Substitutions in a minibinder against UPF0102 protein A2298_04465

The binder covers a surface of UPF0102 protein A2298_04465, from unclassified Gammaproteobacteria, made up of one face of a helix, the neighbouring strands and loops, and the end of the chain. Basic side chains line the helix, while hydrophobic groups and aspartates lie beyond it. All complexes described here are computer models, and every binding outcome is a prediction drawn from them, not a measurement.

Target sequence: MQTIGSQAESKALAFLKTQGLKLLERNFRCKLGEIDLIMQDKDFTVFVEVKYRKIINFGEPVETVTKSKQRKIIKAATFYLQQKDLFDKVPCRFDVVGILDDGQINWIKDAFIMG

Starting binder, 72 residues: MEEEEEREESDEDEEEFLKEFDKYELKFLERMLIQMKKRAEEEGDEPYSDRIWNILQELEKVLRERQKRAKQ

Here is the predicted structure of the unmutated complex.
């Protein structure tokens, strides 16, 4: 049985595919951190954080990923690119896909920011 | 006066955050921030673009400080 987080990732993946992106890797993990989805959008390698939100969680910001999470994502993405011999060879970006429990999807391109 | 306090506090937090990365991680982050700044400028979001610019200046400072120590 899939967890709520795994269901949200599957929905985000399906949505991004309808937008023309191709899956490169799912649930990439290393000692330094993890990345939910790694996708290809034309020549861009796109690192995607999937956030699941219940409607009743009104106090939670819809904004950026926390600094702690950003740190782990940056380290994991760098390791991924080095492992694939792609470091400094491909354009990259970070996206966030928010999945609401009513089925709404909020895709924020270039969403990665400290602070 | 308020801007001075916010910049000083922001620089310290950002410096601590940035110091946990190695040079390859910093270069990757730099490329991402440049791209994000360009998008912010295209959208007319000057406060966001200015914040990214400040982060880029701190990042460059960290890289320069590491290069000085490597040459010692």
């Amino acid at each position: 049985m899939q967890t709520i987080g795994s269901q949200a990732e599957s929905k985000a993946l399906a949505f991004l595919k309808t937008q023309g992106l191709k899956l490169l890797e799912r649930n990439f993990r290393c000692k330094l951190g993890e990345i939910d989805l790694i996708m290809q959008d034309k020549d861009f390698t796109v690192f995607v954080e999937v956030k699941y939100r219940k409607i009743i969680n009104f106090g939670e910001p819809v904004e950026t990923v926390t600094k702690s999470k950003q740190r782990k994502i940056i380290k994991a993405a760098t390791f991924y690119l080095q492992q694939k011999d792609l470091f400094d060879k491909v354009p990259c970006r970070f996206d966030v896909v928010g999945i609401l429990d009513d089925g709404q999807i909020n895709w924020i391109k270039d969403a990665f920011i400290m602070g | 006066m308020e801007e001075e306090e916010e910049r000083e506090e922001s620089d310290e937090d950002e410096e601590e955050f940035l110091k946990e990365f190695d040079k390859y991680e910093l270069k990757f982050l730099e490329r991402m921030l440049i791209q994000m700044k360009k998008r912010a400028e295209e959208e007319g979001d000057e406060p966001y673009s200015d914040r990214i610019w400040n982060i880029l200046q701190e990042l460059e400072k960290v890289l320069r400080e590491r290069q000085k120590r490597a040459k010692q």

At the start, the binder's first helix and the following loop lie along the target's helix, around Lys67 to Lys75. Its second helix runs from there past the target's Phe87 and Phe94 to Asp110, and its third meets the target's Ile113 and Met114. Substitutions are always in the binder, and each mutant is built on and compared with the incumbent, the best design so far.

1. F28L leaves predicted binding about the same. In the binder's second helix, Phe28 sits among the target's Phe47, Ala77, Leu81, Phe87, Cys92 and Phe94. Leucine gives up the aromatic partners but keeps the others and adds Thr78, so a smaller hydrophobic group appears sufficient. The substitution is not kept.

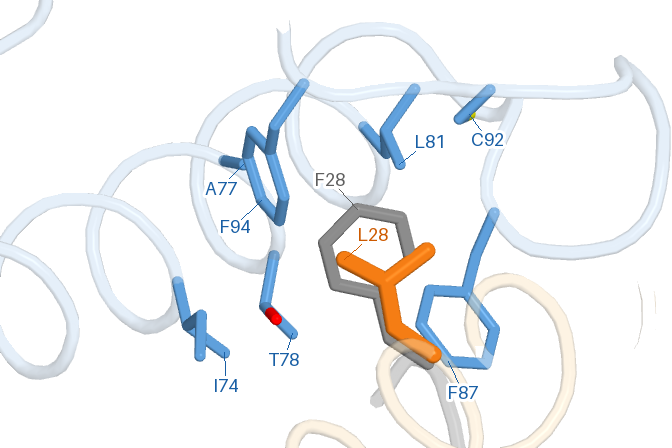
F28L near the target's Leu81, Phe87, Cys92 and Phe94, with the old side chain gray, the new one orange and target residues blue. Each close-up shows one of several predicted models, with close polar atoms joined by dashes; only those that persist from model to model count as bonds in the text.

2. E25P is predicted to weaken binding greatly. Glu25, early in the binder's second helix, forms a salt bridge with the target's Lys75 and rests against Thr78. The mutant cannot be placed reliably on the target. Proline removes both the charge and the backbone amide hydrogen, and either loss could matter.

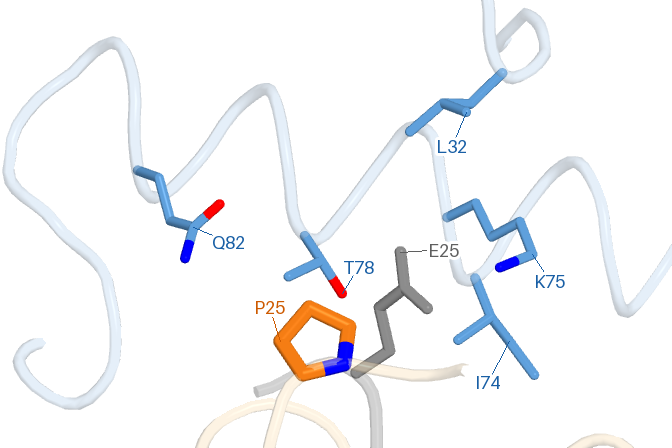
E25P laid onto the earlier design's pose, near the target's Ile74, Lys75 and Thr78.

3. With F21N, the binder is far less likely to bind, by the model. Phe21, in the loop between its first two helices, covers the target's Arg71, Ile74 and Lys75. No dependable arrangement emerges with asparagine, which is probably too small and polar to cover the isoleucine and the hydrocarbon stems of the basic residues.

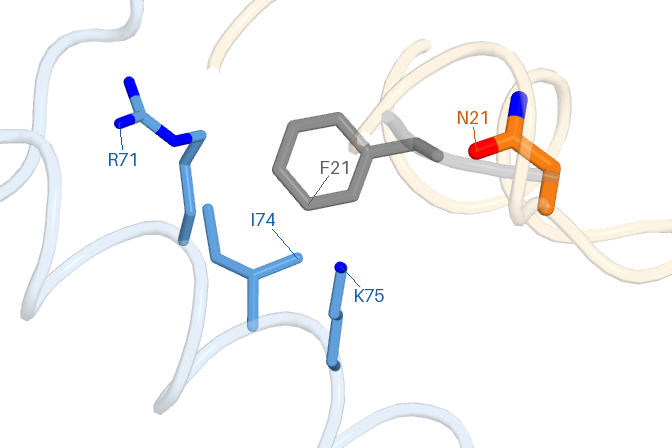
F21N beside the target's Arg71, Ile74 and Lys75.

4. E25P together with M36I scores far below the incumbent in silico. The binder's Met36, in the second helix, normally lies against the target's Asp110 and Ile113, but this mutant has no trustworthy placement from which to read new contacts. Proline alone had the same effect, so the result says little about isoleucine.

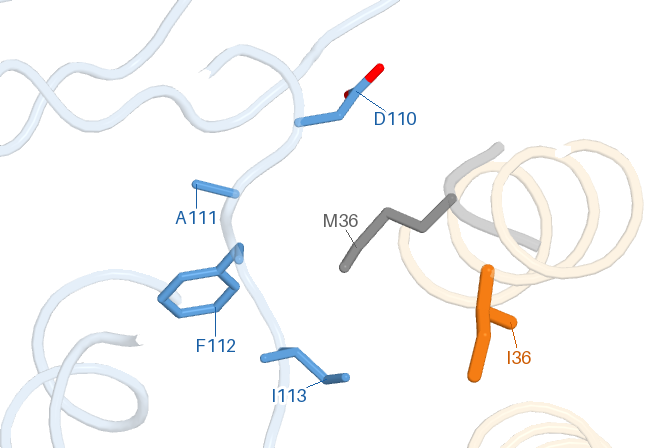
M36I laid onto the earlier design's pose, near the target's Asp110, Phe112 and Ile113.

5. Pairing M36I with I52A makes little difference to the modelled interaction. The binder shifts, and Ile36 trades the target's Ile113 for Met114. In the third helix, Ala52 also reaches Met114, whereas Ile52 had no lasting target contact. The binder's Arg31 and Gln35 lose hydrogen bonds to the target's backbone, perhaps cancelling any gain. Neither substitution is kept.

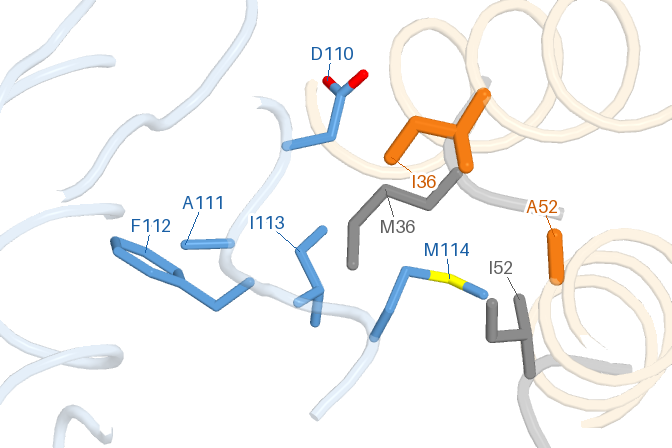
M36I and I52A near the target's Asp110, Ile113 and Met114.

6. The mutant carrying F28M and R51L underperforms in silico. Met28 retains the target's Leu81, Cys92 and Phe94 but lets go of Phe47 and Phe87. In the third helix, leucine cannot replace the hydrogen bond from Arg51 to the backbone of the target's Met114, and the binder's Gln35 loses its bond to Cys92 as well. These polar losses are a plausible cause, though the substitutions are not separated.

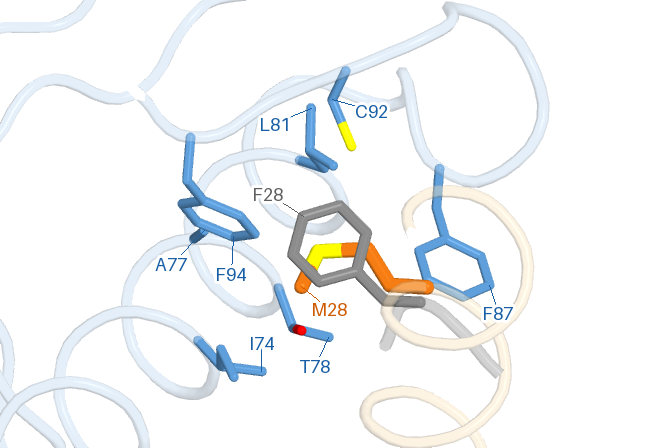
F28M among the target's Ile74, Thr78, Leu81, Cys92 and Phe94.

7. D13E with M36R scores level with the incumbent in the model. The binder's loop position 13 makes no sustained contact with either acid. Arg36 stays against the target's Asp110 and donates a hydrogen bond to its backbone but leaves Ile113, which may be an even exchange.

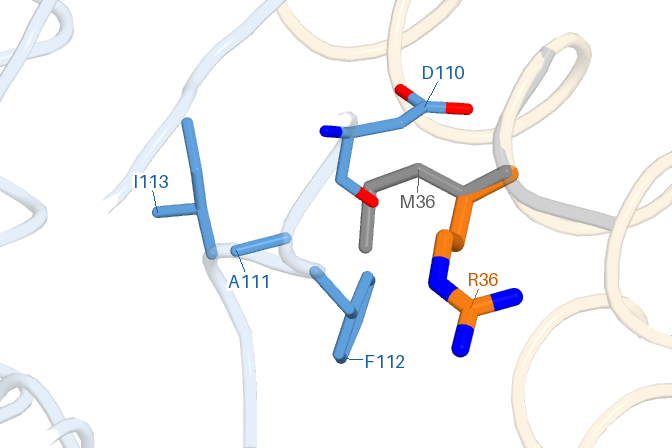
M36R near the target's Asp110, Phe112 and Ile113.

8. D13K has no appreciable effect on predicted binding. Aspartate made no regular contact with the target, and lysine only grazes its Lys67. Tolerance of a charge reversal suggests that this position lies outside the working interface.

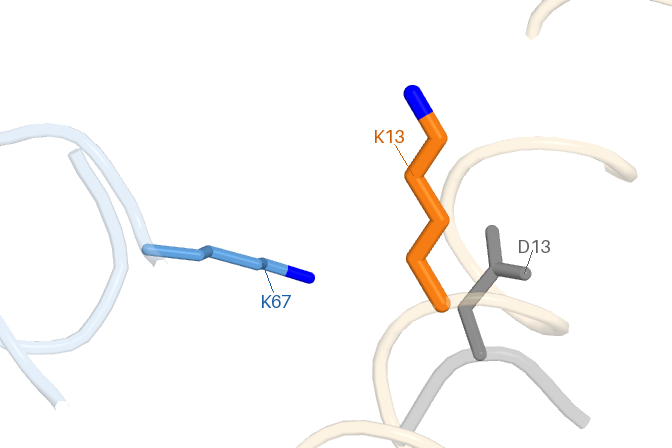
D13K beside the target's Lys67.

9. M36I alone leaves the binder about as likely to bind, by the model. Isoleucine stays against the target's Asp110 but no longer reaches Ile113, so that contact of the methionine seems dispensable. The starting design remains the incumbent.

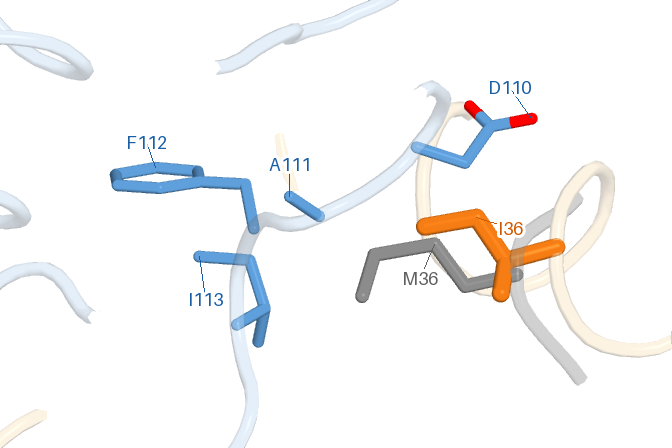
M36I near the target's Asp110, Phe112 and Ile113.

10. F28L combined with Q35R is predicted to strengthen binding. The binder shifts, bringing Leu28 against the target's Thr78, Gln82 and Phe87. Further along the second helix, Gln35 bonded to the backbone of the target's Cys92, while Arg35 lies against Asp88 and bonds to its backbone. The binder's Phe17 gains the target's Ile113, though its Glu20 loses a salt bridge to Arg71. Since F28L alone was neutral, the long, positive arginine probably makes the difference, at least alongside leucine. Both substitutions enter the new incumbent.

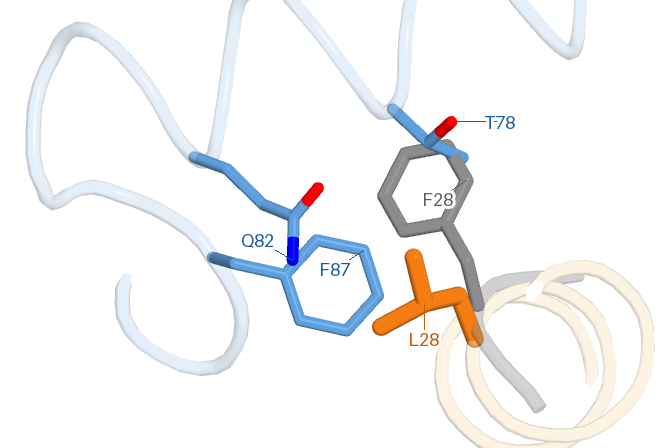
F28L, with the old binder laid onto the new pose, near the target's Thr78, Gln82 and Phe87.

11. With I52A, the modelled interaction gets stronger. Alanine touches the target's Met114 where isoleucine had no persistent contact, perhaps because the smaller group lets the third helix settle closer. The binder shifts again: its Tyr24 and Lys27 meet the target's Phe87 and its Glu25 regains Thr78, while its Phe17 leaves Ile74 and Met114. The same substitution brought no gain alongside M36I in mutant 5, so its value seems to depend on context. The incumbent now carries F28L, Q35R and I52A.

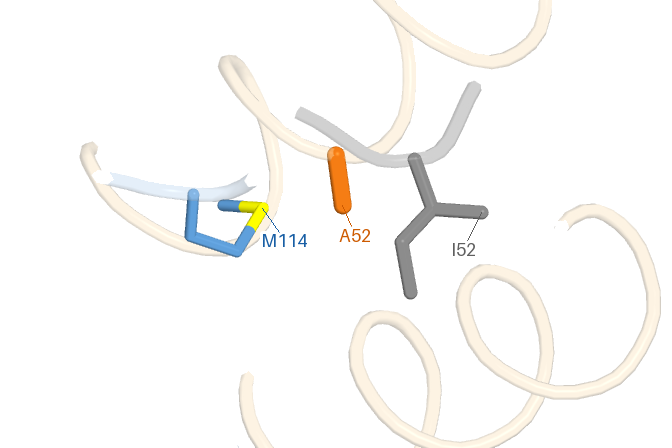
I52A beside the target's Met114.

12. E25P, now on this background, scores far below the incumbent in the model. The binder's Glu25 again pairs with the target's Lys75 and touches Thr78, and with proline no credible placement is found. The added substitutions do not compensate, although lost charge and disturbed backbone remain impossible to tell apart.

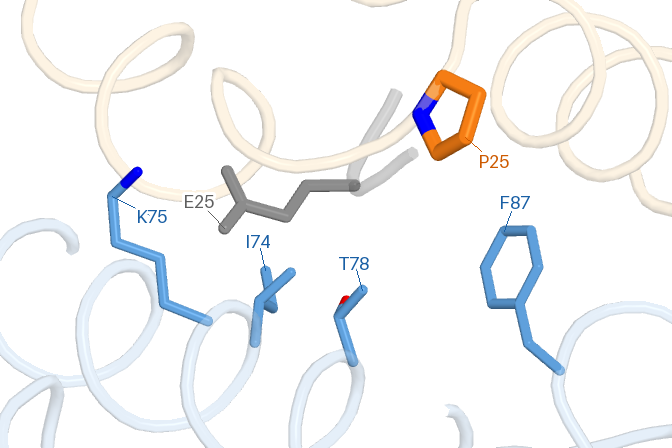
E25P laid onto the earlier design's pose, near the target's Ile74, Lys75 and Thr78.

13. E4R and I55E together make binding much less likely, by the model. The binder's loop position 4 has no stable target contact before or after. Ile55, in the third helix, lies against the target's Ile113 and Met114, whereas glutamate only bonds to the Ile113 backbone, and the binder sits in a different orientation. Putting a charge on this hydrophobic patch is the likelier cause, though it is not tested alone.

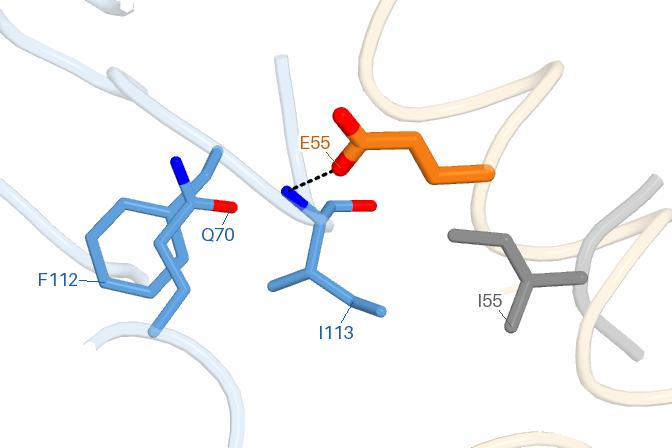
I55E, with the old binder laid onto the new pose, near the target's Gln70, Phe112 and Ile113.

14. Under F17W, the modelled interaction becomes much weaker. In the binder's first helix, Phe17 fits against the target's Lys67, Gln70, Arg71 and Ile113. Tryptophan keeps only Ile113 and adds Ile74. The binder moves, its Tyr24 and Lys27 leaving the target's Phe87, and new contacts with Gln82 do not make up the loss. The larger ring apparently fails to fit where phenylalanine sits.

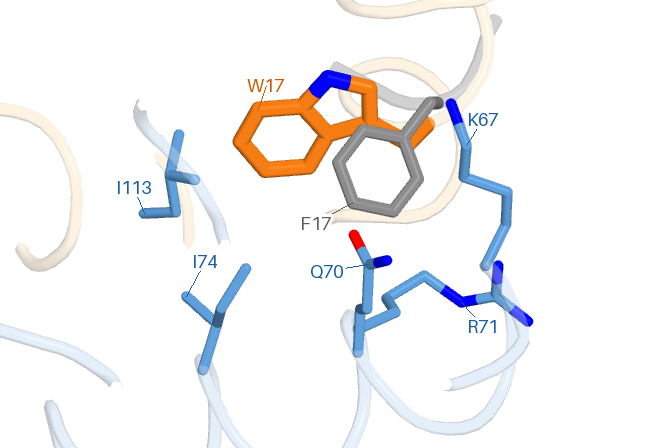
F17W among the target's Lys67, Gln70, Arg71, Ile74 and Ile113.

15. E14N plus M32V is predicted to weaken binding. In the first helix, the salt bridge from Glu14 to the target's Lys67 becomes a hydrogen bond from neutral asparagine. In the second, Val32 keeps methionine's contact with the target's Phe94 and adds Cys92, but the binder's Leu28 loses Phe94 and its Arg35 loses a bond to the Cys92 backbone. Either the lost charge or the shorter, branched side chain could be responsible.

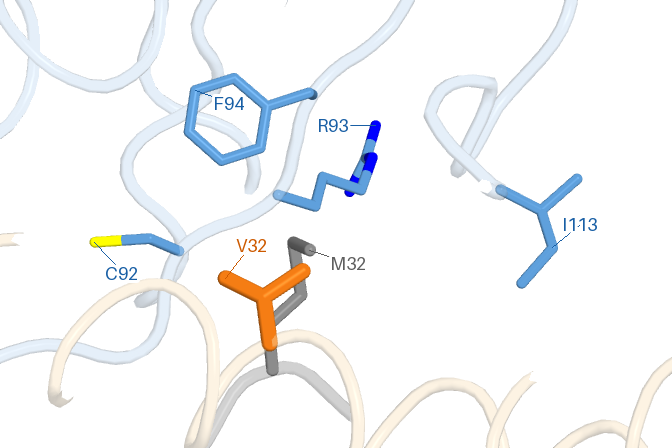
M32V near the target's Cys92, Arg93 and Phe94.

16. R51N underperforms by a wide margin in silico. The binder's Arg51 lies along the target's Met114 and hydrogen-bonds to its backbone, while asparagine merely brushes Ile113. The binder's Phe17, Leu28 and Leu29 also lose hydrophobic contacts. Together with the leucine in mutant 6, this suggests that the position needs both reach and a hydrogen-bond donor.

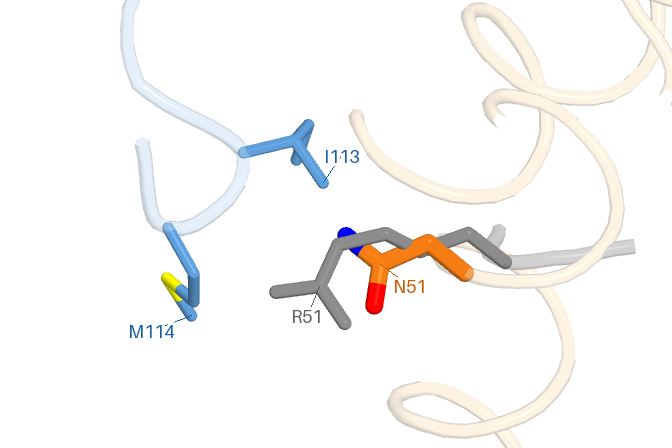
R51N near the target's Ile113 and Met114.

17. E4D leaves the modelled interaction essentially unchanged. Neither acid engages the target consistently from this loop near the binder's N-terminus, so a shorter side chain of the same charge has little to alter. The incumbent stays.

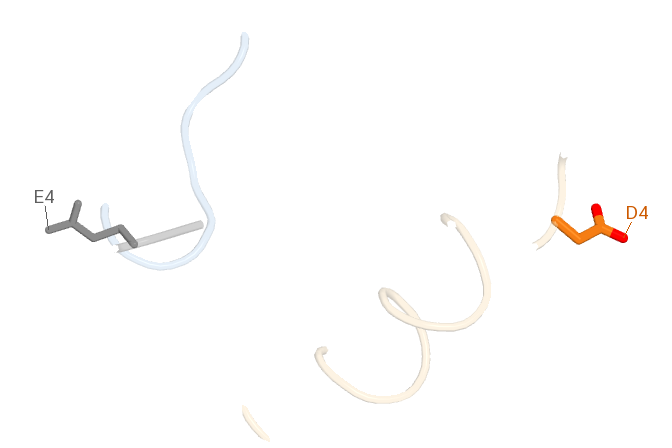
E4D, with the old binder laid onto the new pose and no target residue close enough to be drawn.

18. E5K with M32R is predicted to weaken binding severely. The binder's loop residue Glu5 has no settled target contact, while its Met32 rests on the target's Phe94. The mutant yields no convincing complex. A charge forced against that aromatic ring, near the target's Arg93, is a reasonable explanation, but E5K cannot be excluded.

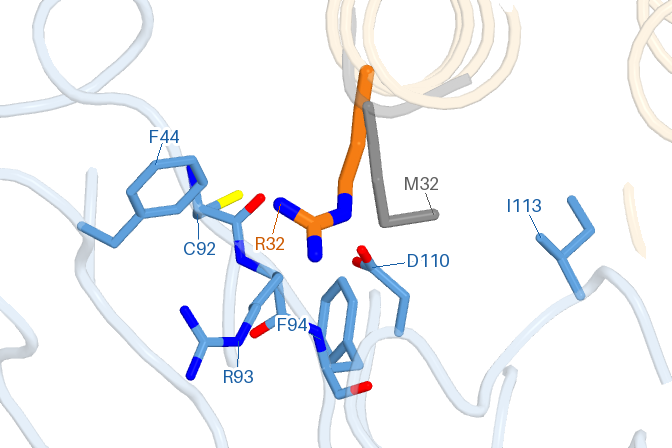
M32R laid onto the earlier design's pose, near the target's Cys92, Arg93 and Phe94.

The best design overall is mutant 11, carrying F28L, Q35R and I52A. It far outperforms the starting binder in silico, and its interface is modelled with confidence.

Final binder sequence: MEEEEEREESDEDEEEFLKEFDKYELKLLERMLIRMKKRAEEEGDEPYSDRAWNILQELEKVLRERQKRAKQ

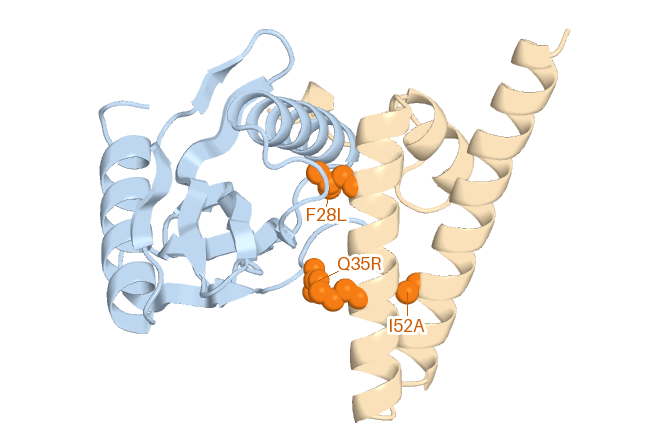
The whole final complex, with the target pale blue, the binder pale orange and the side chains that differ from the start as orange spheres.

Along the target's helix, the predictions favor phenylalanine at binder positions 17 and 21, covering the stretch from Lys67 to Lys75. The best design surrounds these rings with glutamates at 14, 20 and 25, which pair with the target's Lys67, Arg71 and Lys75, although the worth of each charge is not isolated. Around the target's Cys92 and Phe94, the model favors hydrophobic side chains, with leucine sufficient at binder position 28 and methionine retained at 32. Alongside Leu28 it prefers arginine at 35, which in the final complex bonds to the target's Cys92 backbone and forms a salt bridge with Asp110.

At the target's Ile113 and Met114, the predictions favor a long hydrogen-bond donor, arginine, at binder position 51, a hydrophobic group at 55 and, with Leu28 and Arg35 present, a small alanine at 52. Binder positions 13 and 36 tolerate the substitutions tried, as does position 4 for a conservative one. The model argues against tryptophan at 17, asparagine at 21 or 51 and proline at 25. On the less certain evidence of paired substitutions, charges at 32 and 55 are also best avoided.